Designing a minibinder against a Devosia RelE/ParE family toxin

A largely helical surface that mixes charged and nonpolar side chains poses a double problem: a binder has to cover the greasy patches without stranding the neighboring charges away from water. This site, on a type II toxin-antitoxin system RelE/ParE family toxin from Devosia, was such a surface.

Target sequence: MKQRSVILLESAKRDLRDLTIWLAKEVSPAVARRYVDNVQSRIATLHLGAERGTIRDAGRALRVIGILPRTSLVFSVDDSHVYILRVLHGGQLFEFDDGDDQVDP

Starting binder: HLTFAEILKIAFDFIDDLAEKVSDKKVAKKIFEVAKKSLRKFAKKQGLSDEDTDFAVYLMEFYFKLPYGDLNQ

In silico complex, binder last:
């Protein structure tokens, strides 16, 4: 079984910060704590079993797994690392094929 | 009177700033330990329960570990 280091990219760190604050505000401190505990547990298991989940972007080899009913990790795996790109909550969509930005904001 | 979520945001903002300014993990840890004690005092002044204060400190510690790589070890 291949062992890998798990690295949270800056985008995933920001996702975790934002969701933790949101849960603490909109639900409760206890729920925010439980969310963080679950995220830590799931991330830790990727050390030994990272080649799993649905491949959603074959060009970038991105994988998605559920960690809670409404929370998913988006990550990639190489020989020695797991890179966590996003932590998505509440049905957030991740743009797997970089969306064309022809629409002006 | 700040809410739990507002206090948590302040703590996370501090960690983001610390990570931007201090690359030495040992120095950052020393600063963080002082900041953690300050967060407990601040939370008490804001009227947070002991339980909520412990939760805020726990969440601050989790967030501190992210930029310094301790989450995996």
């Amino acid at each position: 079984m291949k062992q890998r280091s798990v690295i949270l990219l800056e985008s995933a760190k920001r996702d975790l910060r934002d969701l933790t604050i949101w849960l603490a505000k909109e639900v409760s401190p206890a729920v925010a704590r439980r969310y963080v505990d679950n995220v830590q547990s799931r991330i830790a298991t990727l050390h030994l079993g990272a080649e799993r989940g649905t491949i959603r972007d074959a060009g970038r080899a991105l994988r998605v797994i559920g960690i809670l009913p409404r929370t998913s990790l988006v990550f990639s795996v190489d020989d020695s690392h797991v890179y966590i790109l996003r932590v998505l909550h509440g049905g957030q969509l991740f743009e797997f094929d970089d969306g064309d930005d022809q629409v002006d904001p | 009177h700040l809410t739990f979520a507002e206090i948590l945001k302040i703590a996370f903002d501090f960690i983001d700033d610390l990570a931007e300014k201090v690359s030495d993990k040992k120095v950052a840890k020393k600063i963080f330990e002082v900041a953690k004690k300050s967060l407990r005092k601040f939370a008490k002044k804001q009227g947070l329960s002991d339980e909520d204060t412990d939760f805020a400190v726990y969440l601050m510690e989790f967030y501190f570990k992210l930029p310094y790589g301790d989450l995996n070890q």

All structures and outcomes here were computed predictions, and experiments might show something different. Each round altered the best design so far, called the parent sequence. Substituted residues always belong to the binder, and the residues they touched belong to the target.

1. The first round put aspartate in place of Phe12, leucine in place of Asp13 and methionine in place of Phe62. Phe12 had covered Arg17, Thr20 and Ile21, Asp13 had paired with Arg17, and Phe62 had touched Val36 and Gln40. The variant was far inferior by the score. It had no reliable pose, perhaps because both packing and a salt bridge at target Arg17 were removed.

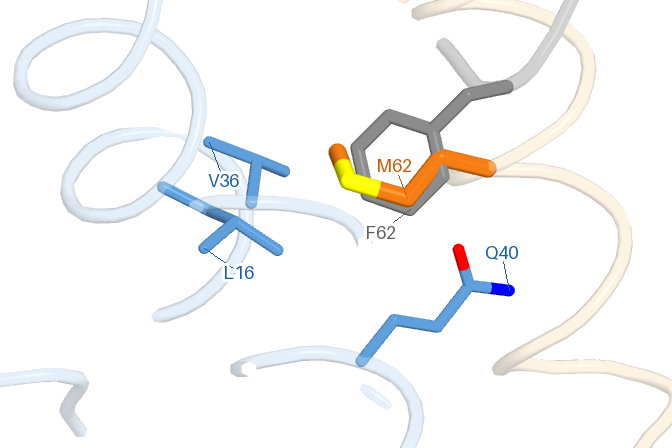
Methionine (new, orange) in place of Phe62 (old, gray), near target Leu16, Val36 and Gln40 (blue). These views use one predicted model apiece and draw its polar contacts as dashes; some don't hold up in repeat predictions, and the text doesn't count them.

2. Next came isoleucine in place of Leu8, asparagine in place of Tyr63 and threonine in place of Asn72. Leu8 had rested against Thr20 and Ile21, Tyr63 against Arg17, and Asn72 against His47. By the score, this was far inferior. The binder could not be placed confidently, and losing the aromatic ring was only one possible cause.

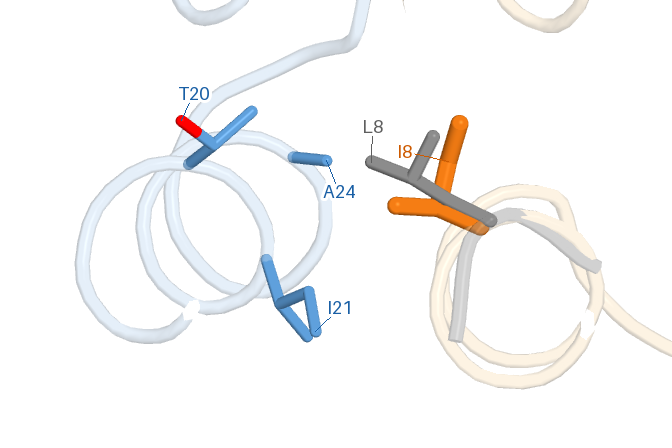
Isoleucine in place of Leu8, overlaid on the earlier pose beside target Thr20, Ile21 and Ala24.

3. Glutamate went in place of both Lys9 and Asp13, and asparagine in place of Leu66. Lys9 had touched Ile21 near the like-charged Arg17, Asp13 had paired with that arginine, and Leu66 had met Leu16. The result scored as far inferior. In a shifted pose, Glu9 paired with Lys25 and Asn66 hydrogen-bonded to the backbone of target Leu8, but Glu13 had no steady partner. The new polar contacts apparently could not repay the lost pairing and packing.

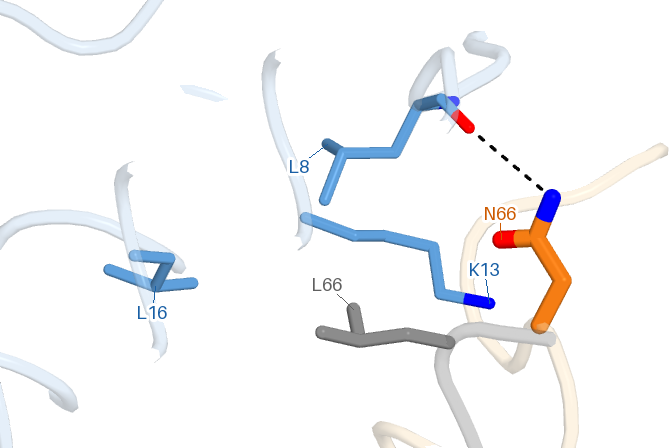
Asparagine in place of Leu66, with target Leu8, Lys13 and Leu16.

4. This round tried glutamate in place of Asp16, a partner of Arg17, and tryptophan in place of Phe55, which had lain against Pro29, Ala30 and Arg33. The score was essentially unchanged. Both new residues kept the same partners, as might be expected when charge and aromatic character are conserved. The parent sequence was retained.

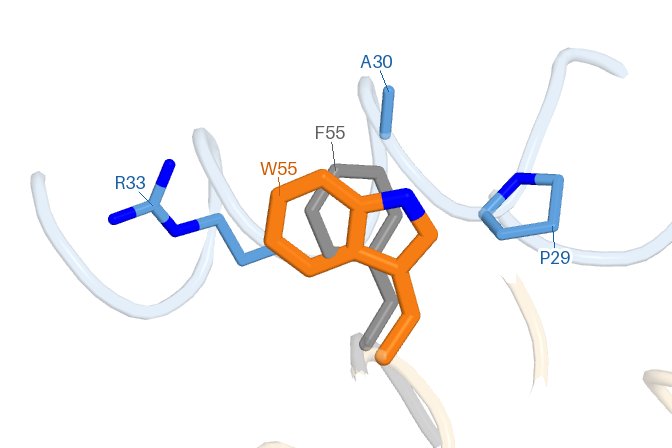
Tryptophan in place of Phe55, with target Pro29, Ala30 and Arg33.

5. Alanine in place of Leu66 accompanied tyrosine in place of Leu71. The leucines had touched Leu16 and Ile43, respectively. The pair proved far inferior by the score. No dependable pose emerged, and the bulkier tyrosine may have fitted poorly in the binder's terminal loop.

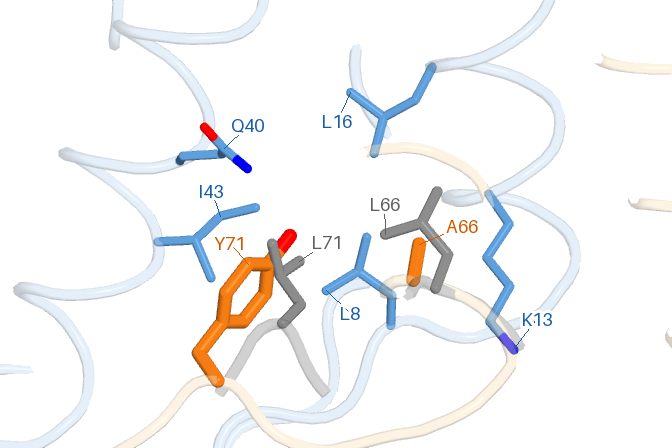
Tyrosine in place of Leu71 and alanine in place of Leu66, overlaid on the earlier pose near target Leu8, Leu16 and Ile43.

6. The first helix received leucine in place of Ala5, which had touched Ala24 and Lys25, and proline in place of Leu8, which had touched Thr20 and Ile21. The variant scored about level with the parent sequence and was not kept. Its pose was different, with Leu5 against Val36 and Gln40 and Pro8 lacking steady contact, so the tie said little about the original arrangement.

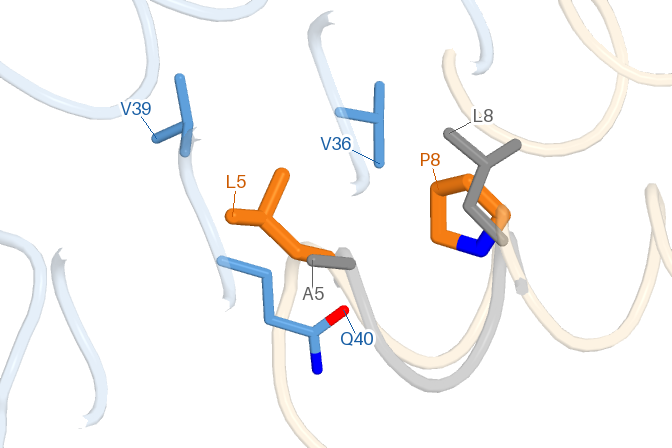
Leucine in place of Ala5 and proline in place of Leu8, with the old binder overlaid on the new pose near target Val36, Val39 and Gln40.

7. The third helix took tyrosine in place of Phe55 and arginine in place of Tyr58. Phe55 had covered Pro29, Ala30 and Arg33, while Tyr58 had lain along Arg33, Val36 and Asp37, hydrogen-bonding to Asp37 and Gln40. The score rated this far inferior. The pose was uncertain, and repulsion between the new arginine and target Arg33 may have contributed.

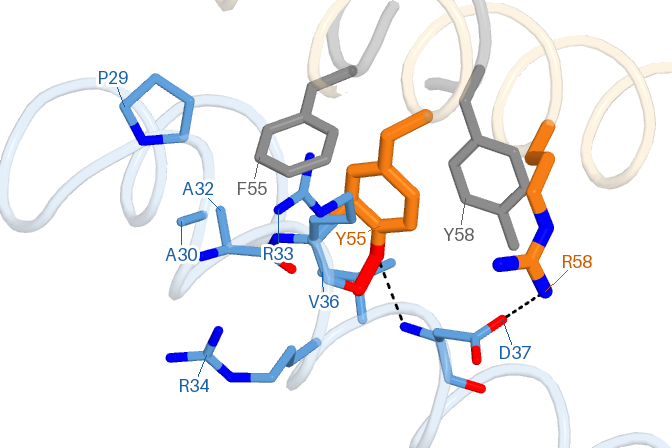
Tyrosine in place of Phe55 and arginine in place of Tyr58, with target Pro29, Arg33, Val36 and Asp37.

8. Tryptophan in place of Phe55 returned, now with histidine in place of Pro67. Phe55 had contacted Pro29, Ala30 and Arg33, and Pro67 had only grazed Lys13. This variant was superior by the score and became the parent sequence. Trp55 lay against Pro29 and Arg33, and His67 against Lys13. Comparison with round 4 pointed toward histidine, which may have added contact and eased proline's strain on the helix, but it was never tested alone.

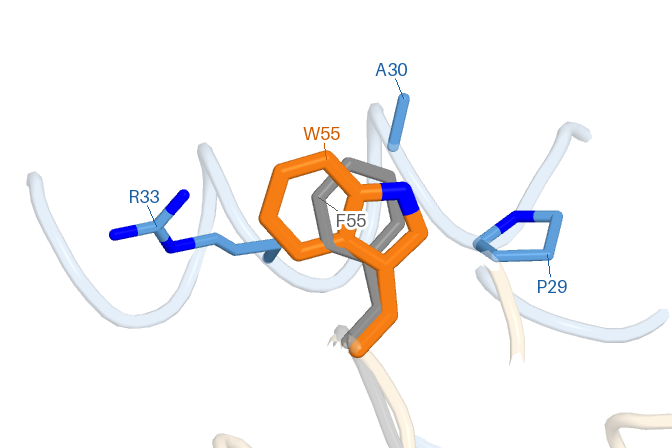
Tryptophan in place of Phe55, beside target Pro29, Ala30 and Arg33.

9. Methionine went in place of both Leu8 and Tyr58, and phenylalanine in place of Tyr63. Leu8 had touched Thr20 and Ile21, Tyr58 had met Arg33 and hydrogen-bonded to Asp37, and Tyr63 had leaned on Arg17. The combination was far inferior by the score. It gave no trustworthy pose, possibly in part because methionine offered target Asp37 no polar partner.

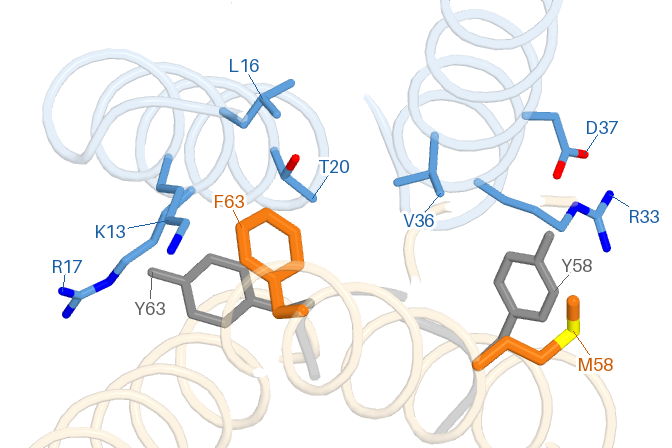
Methionine in place of Tyr58 and phenylalanine in place of Tyr63, with target Arg17, Arg33 and Asp37.

10. This round combined tyrosine in place of Leu8, arginine in place of Tyr63 and alanine in place of Leu66. Binder Leu8 had contacted Thr20 and Ile21, Tyr63 had met Arg17, and Leu66 had touched target Leu8 and Leu16. A far inferior score followed. Placement was unreliable, and an added positive charge near target Arg17 was a plausible liability.

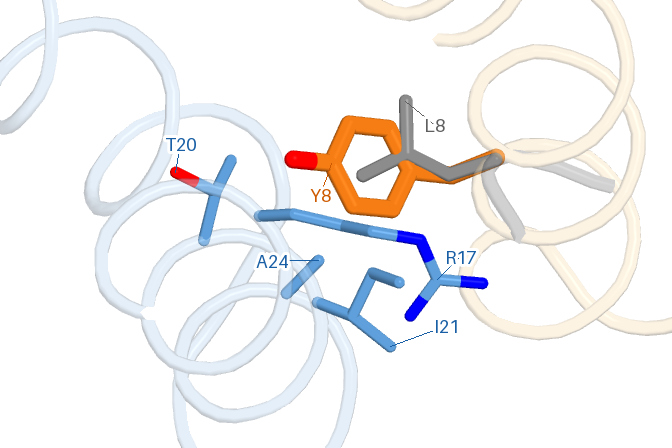
Tyrosine in place of Leu8, overlaid on the earlier pose near target Arg17, Thr20 and Ile21.

11. Aspartate in place of Lys9, which had touched Ile21, came with lysine in place of Leu59, which had nestled among Thr20, Ala32, Arg33 and Val36. By the score, the design was far inferior. No convincing pose was found, perhaps because lysine brought a charge into a mostly nonpolar patch.

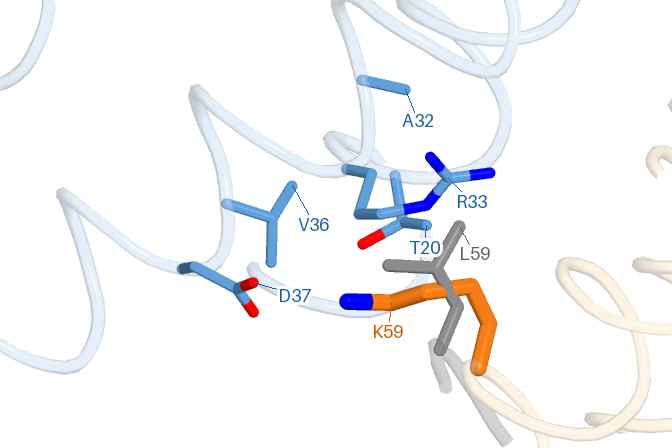
Lysine in place of Leu59, with target Thr20, Ala32, Arg33 and Val36.

12. The substitutions were alanine in place of Phe12, tryptophan in place of Phe62 and serine in place of Gln73. Phe12 had spanned Arg17, Thr20 and Ile21, Phe62 had met Val36 and Gln40, and Gln73 had brushed Ser5 and His47. The variant was inferior by the score. Trp62 touched Leu16 and Val36 and hydrogen-bonded to Gln40, but Ala12 reached only Arg17, and Ser73 had no steady partner. Losing the Phe12 ring probably outweighed any gain.

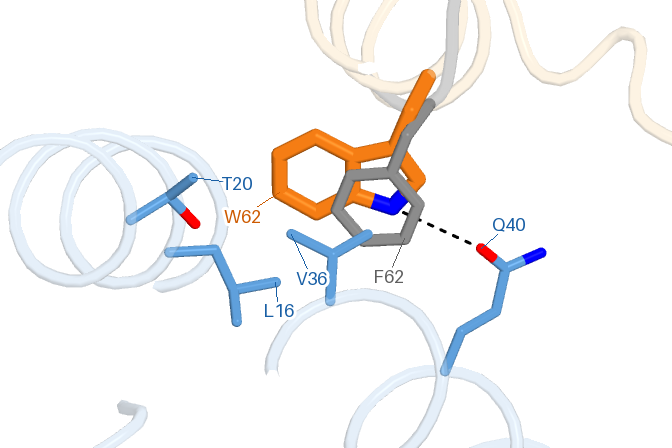
Tryptophan in place of Phe62, with target Leu16, Val36 and Gln40.

13. Leucine went in place of both Phe62, a neighbor of Val36 and Gln40, and Gln73, which had skimmed Ser5 and His47. This scored as far inferior. Leu62 kept both neighbors and Leu73 made no lasting contact, while binder Leu59 lost target Ala32 and binder Leu66 lost target Leu16. A large ring at position 62 may have supported the surrounding packing.

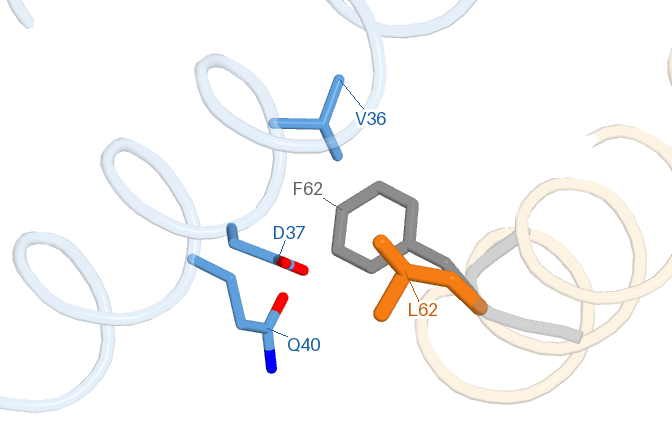
Leucine in place of Phe62, with target Val36, Asp37 and Gln40.

14. Leucine in place of Phe32 joined lysine in place of Tyr58 and alanine in place of Leu66. Phe32, in the second helix, had lacked steady target contact, Tyr58 had met Arg33 and Asp37, and Leu66 had touched target Leu8 and Leu16. Superior by the score, this became the parent sequence. Lys58 formed a salt bridge with Asp37, Ala66 touched Lys13, and Leu32 stayed off the interface. Binder Glu51 and Phe4 gained target Arg33, while binder Leu8 lost its contacts and binder Trp55 left target Pro29. Better charge pairing was a likely reason, though no substitution was isolated.

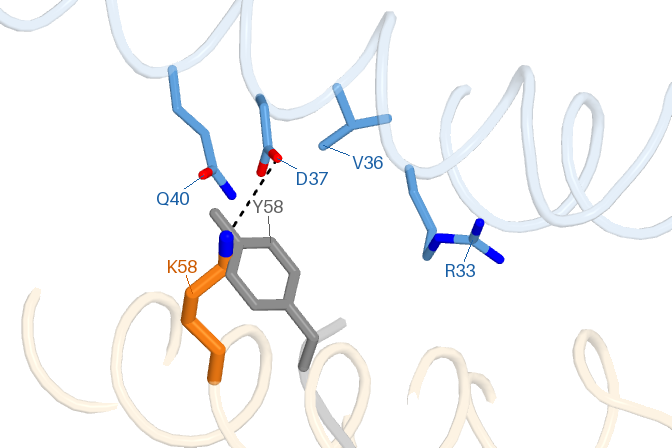
Lysine in place of Tyr58, with target Arg33, Val36, Asp37 and Gln40.

15. Tyrosine in place of Phe4 was paired with glutamine in place of Glu51. Phe4 had covered Ala24, Pro29 and Arg33, and Glu51 had formed a salt bridge with Arg33. The score was far inferior. Tyr4 kept only Ala24 and Pro29, Gln51 scarcely reached Arg33, and binder Asp52 lost its own bridge to that arginine. The charged network there seemed to have unraveled.

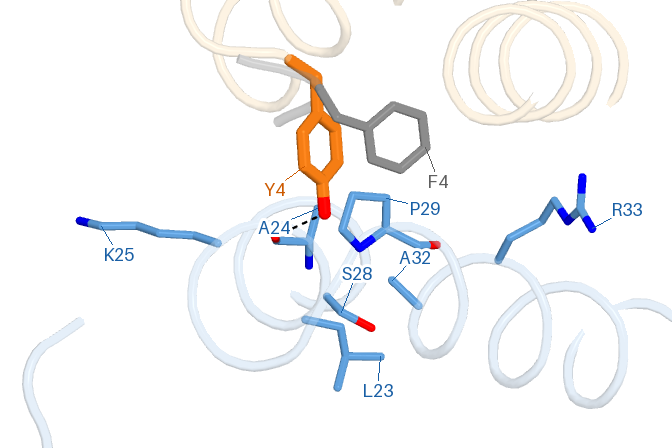
Tyrosine in place of Phe4, with target Ala24, Pro29 and Arg33.

16. Arginine went in place of Trp55, and glutamine in place of His67. Trp55 had by now lain across Thr20, Arg33, Val36 and Asp37, hydrogen-bonding to the aspartate, and His67 had touched Lys13. The variant came out far inferior by the score. Its pose was unresolved, and arginine was probably a poor replacement for a broad ring beside target Arg33.

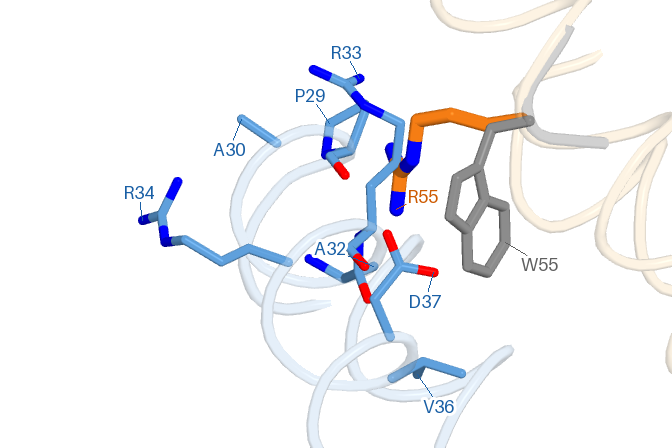
Arginine in place of Trp55, overlaid on the earlier pose near target Arg33, Val36 and Asp37.

17. Glutamate in place of both Asp16 and Asp70 accompanied lysine in place of Trp55. Asp16 had paired with Arg17, Asp70 had hydrogen-bonded to Ser5 and the Val6 backbone, and Trp55 had covered Thr20, Arg33, Val36 and Asp37. By the score, this was far inferior. No reliable pose was obtained. Since Glu16 had been tolerated in round 4, the lost ring or the longer loop side chain seemed likelier causes.

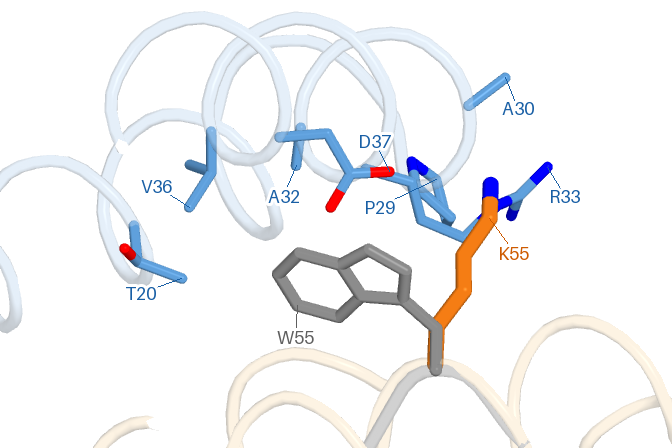
Lysine in place of Trp55, overlaid on the earlier pose near target Thr20, Arg33, Val36 and Asp37.

The best design came from round 14 and carried Leu32, Trp55, Lys58, Ala66 and His67. It was far superior to the start by the score, and its interface was predicted with confidence.

Final binder: HLTFAEILKIAFDFIDDLAEKVSDKKVAKKILEVAKKSLRKFAKKQGLSDEDTDWAVKLMEFYFKAHYGDLNQ

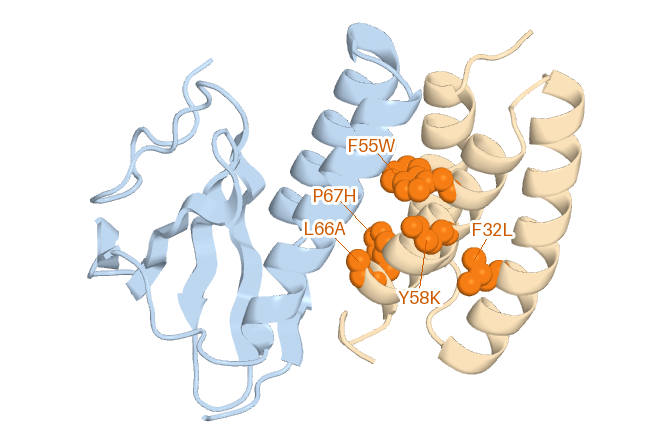
The final complex, with the target pale blue, the binder pale orange and side chains that differ from the start as orange spheres.

The predictions favored aromatic packing bordered by complementary charges. Binder Phe4, Phe12, Trp55 and Phe62 covered the target around Pro29, Ile21, Val36 and Leu16, respectively. Acids at binder positions 13 and 16 met target Arg17, acids at 51 and 52 met target Arg33, and lysine at 58 met target Asp37. Binder Tyr63, Ala66 and His67 gathered around target Lys13, while binder Asp70 and Leu71 hydrogen-bonded to the target's strand. Although substitutions always came in groups, the predictions argued against shrinking the rings at binder positions 12 and 62, neutralizing the acids facing the target's arginines, or placing positive charge at binder positions 55, 59 or 63.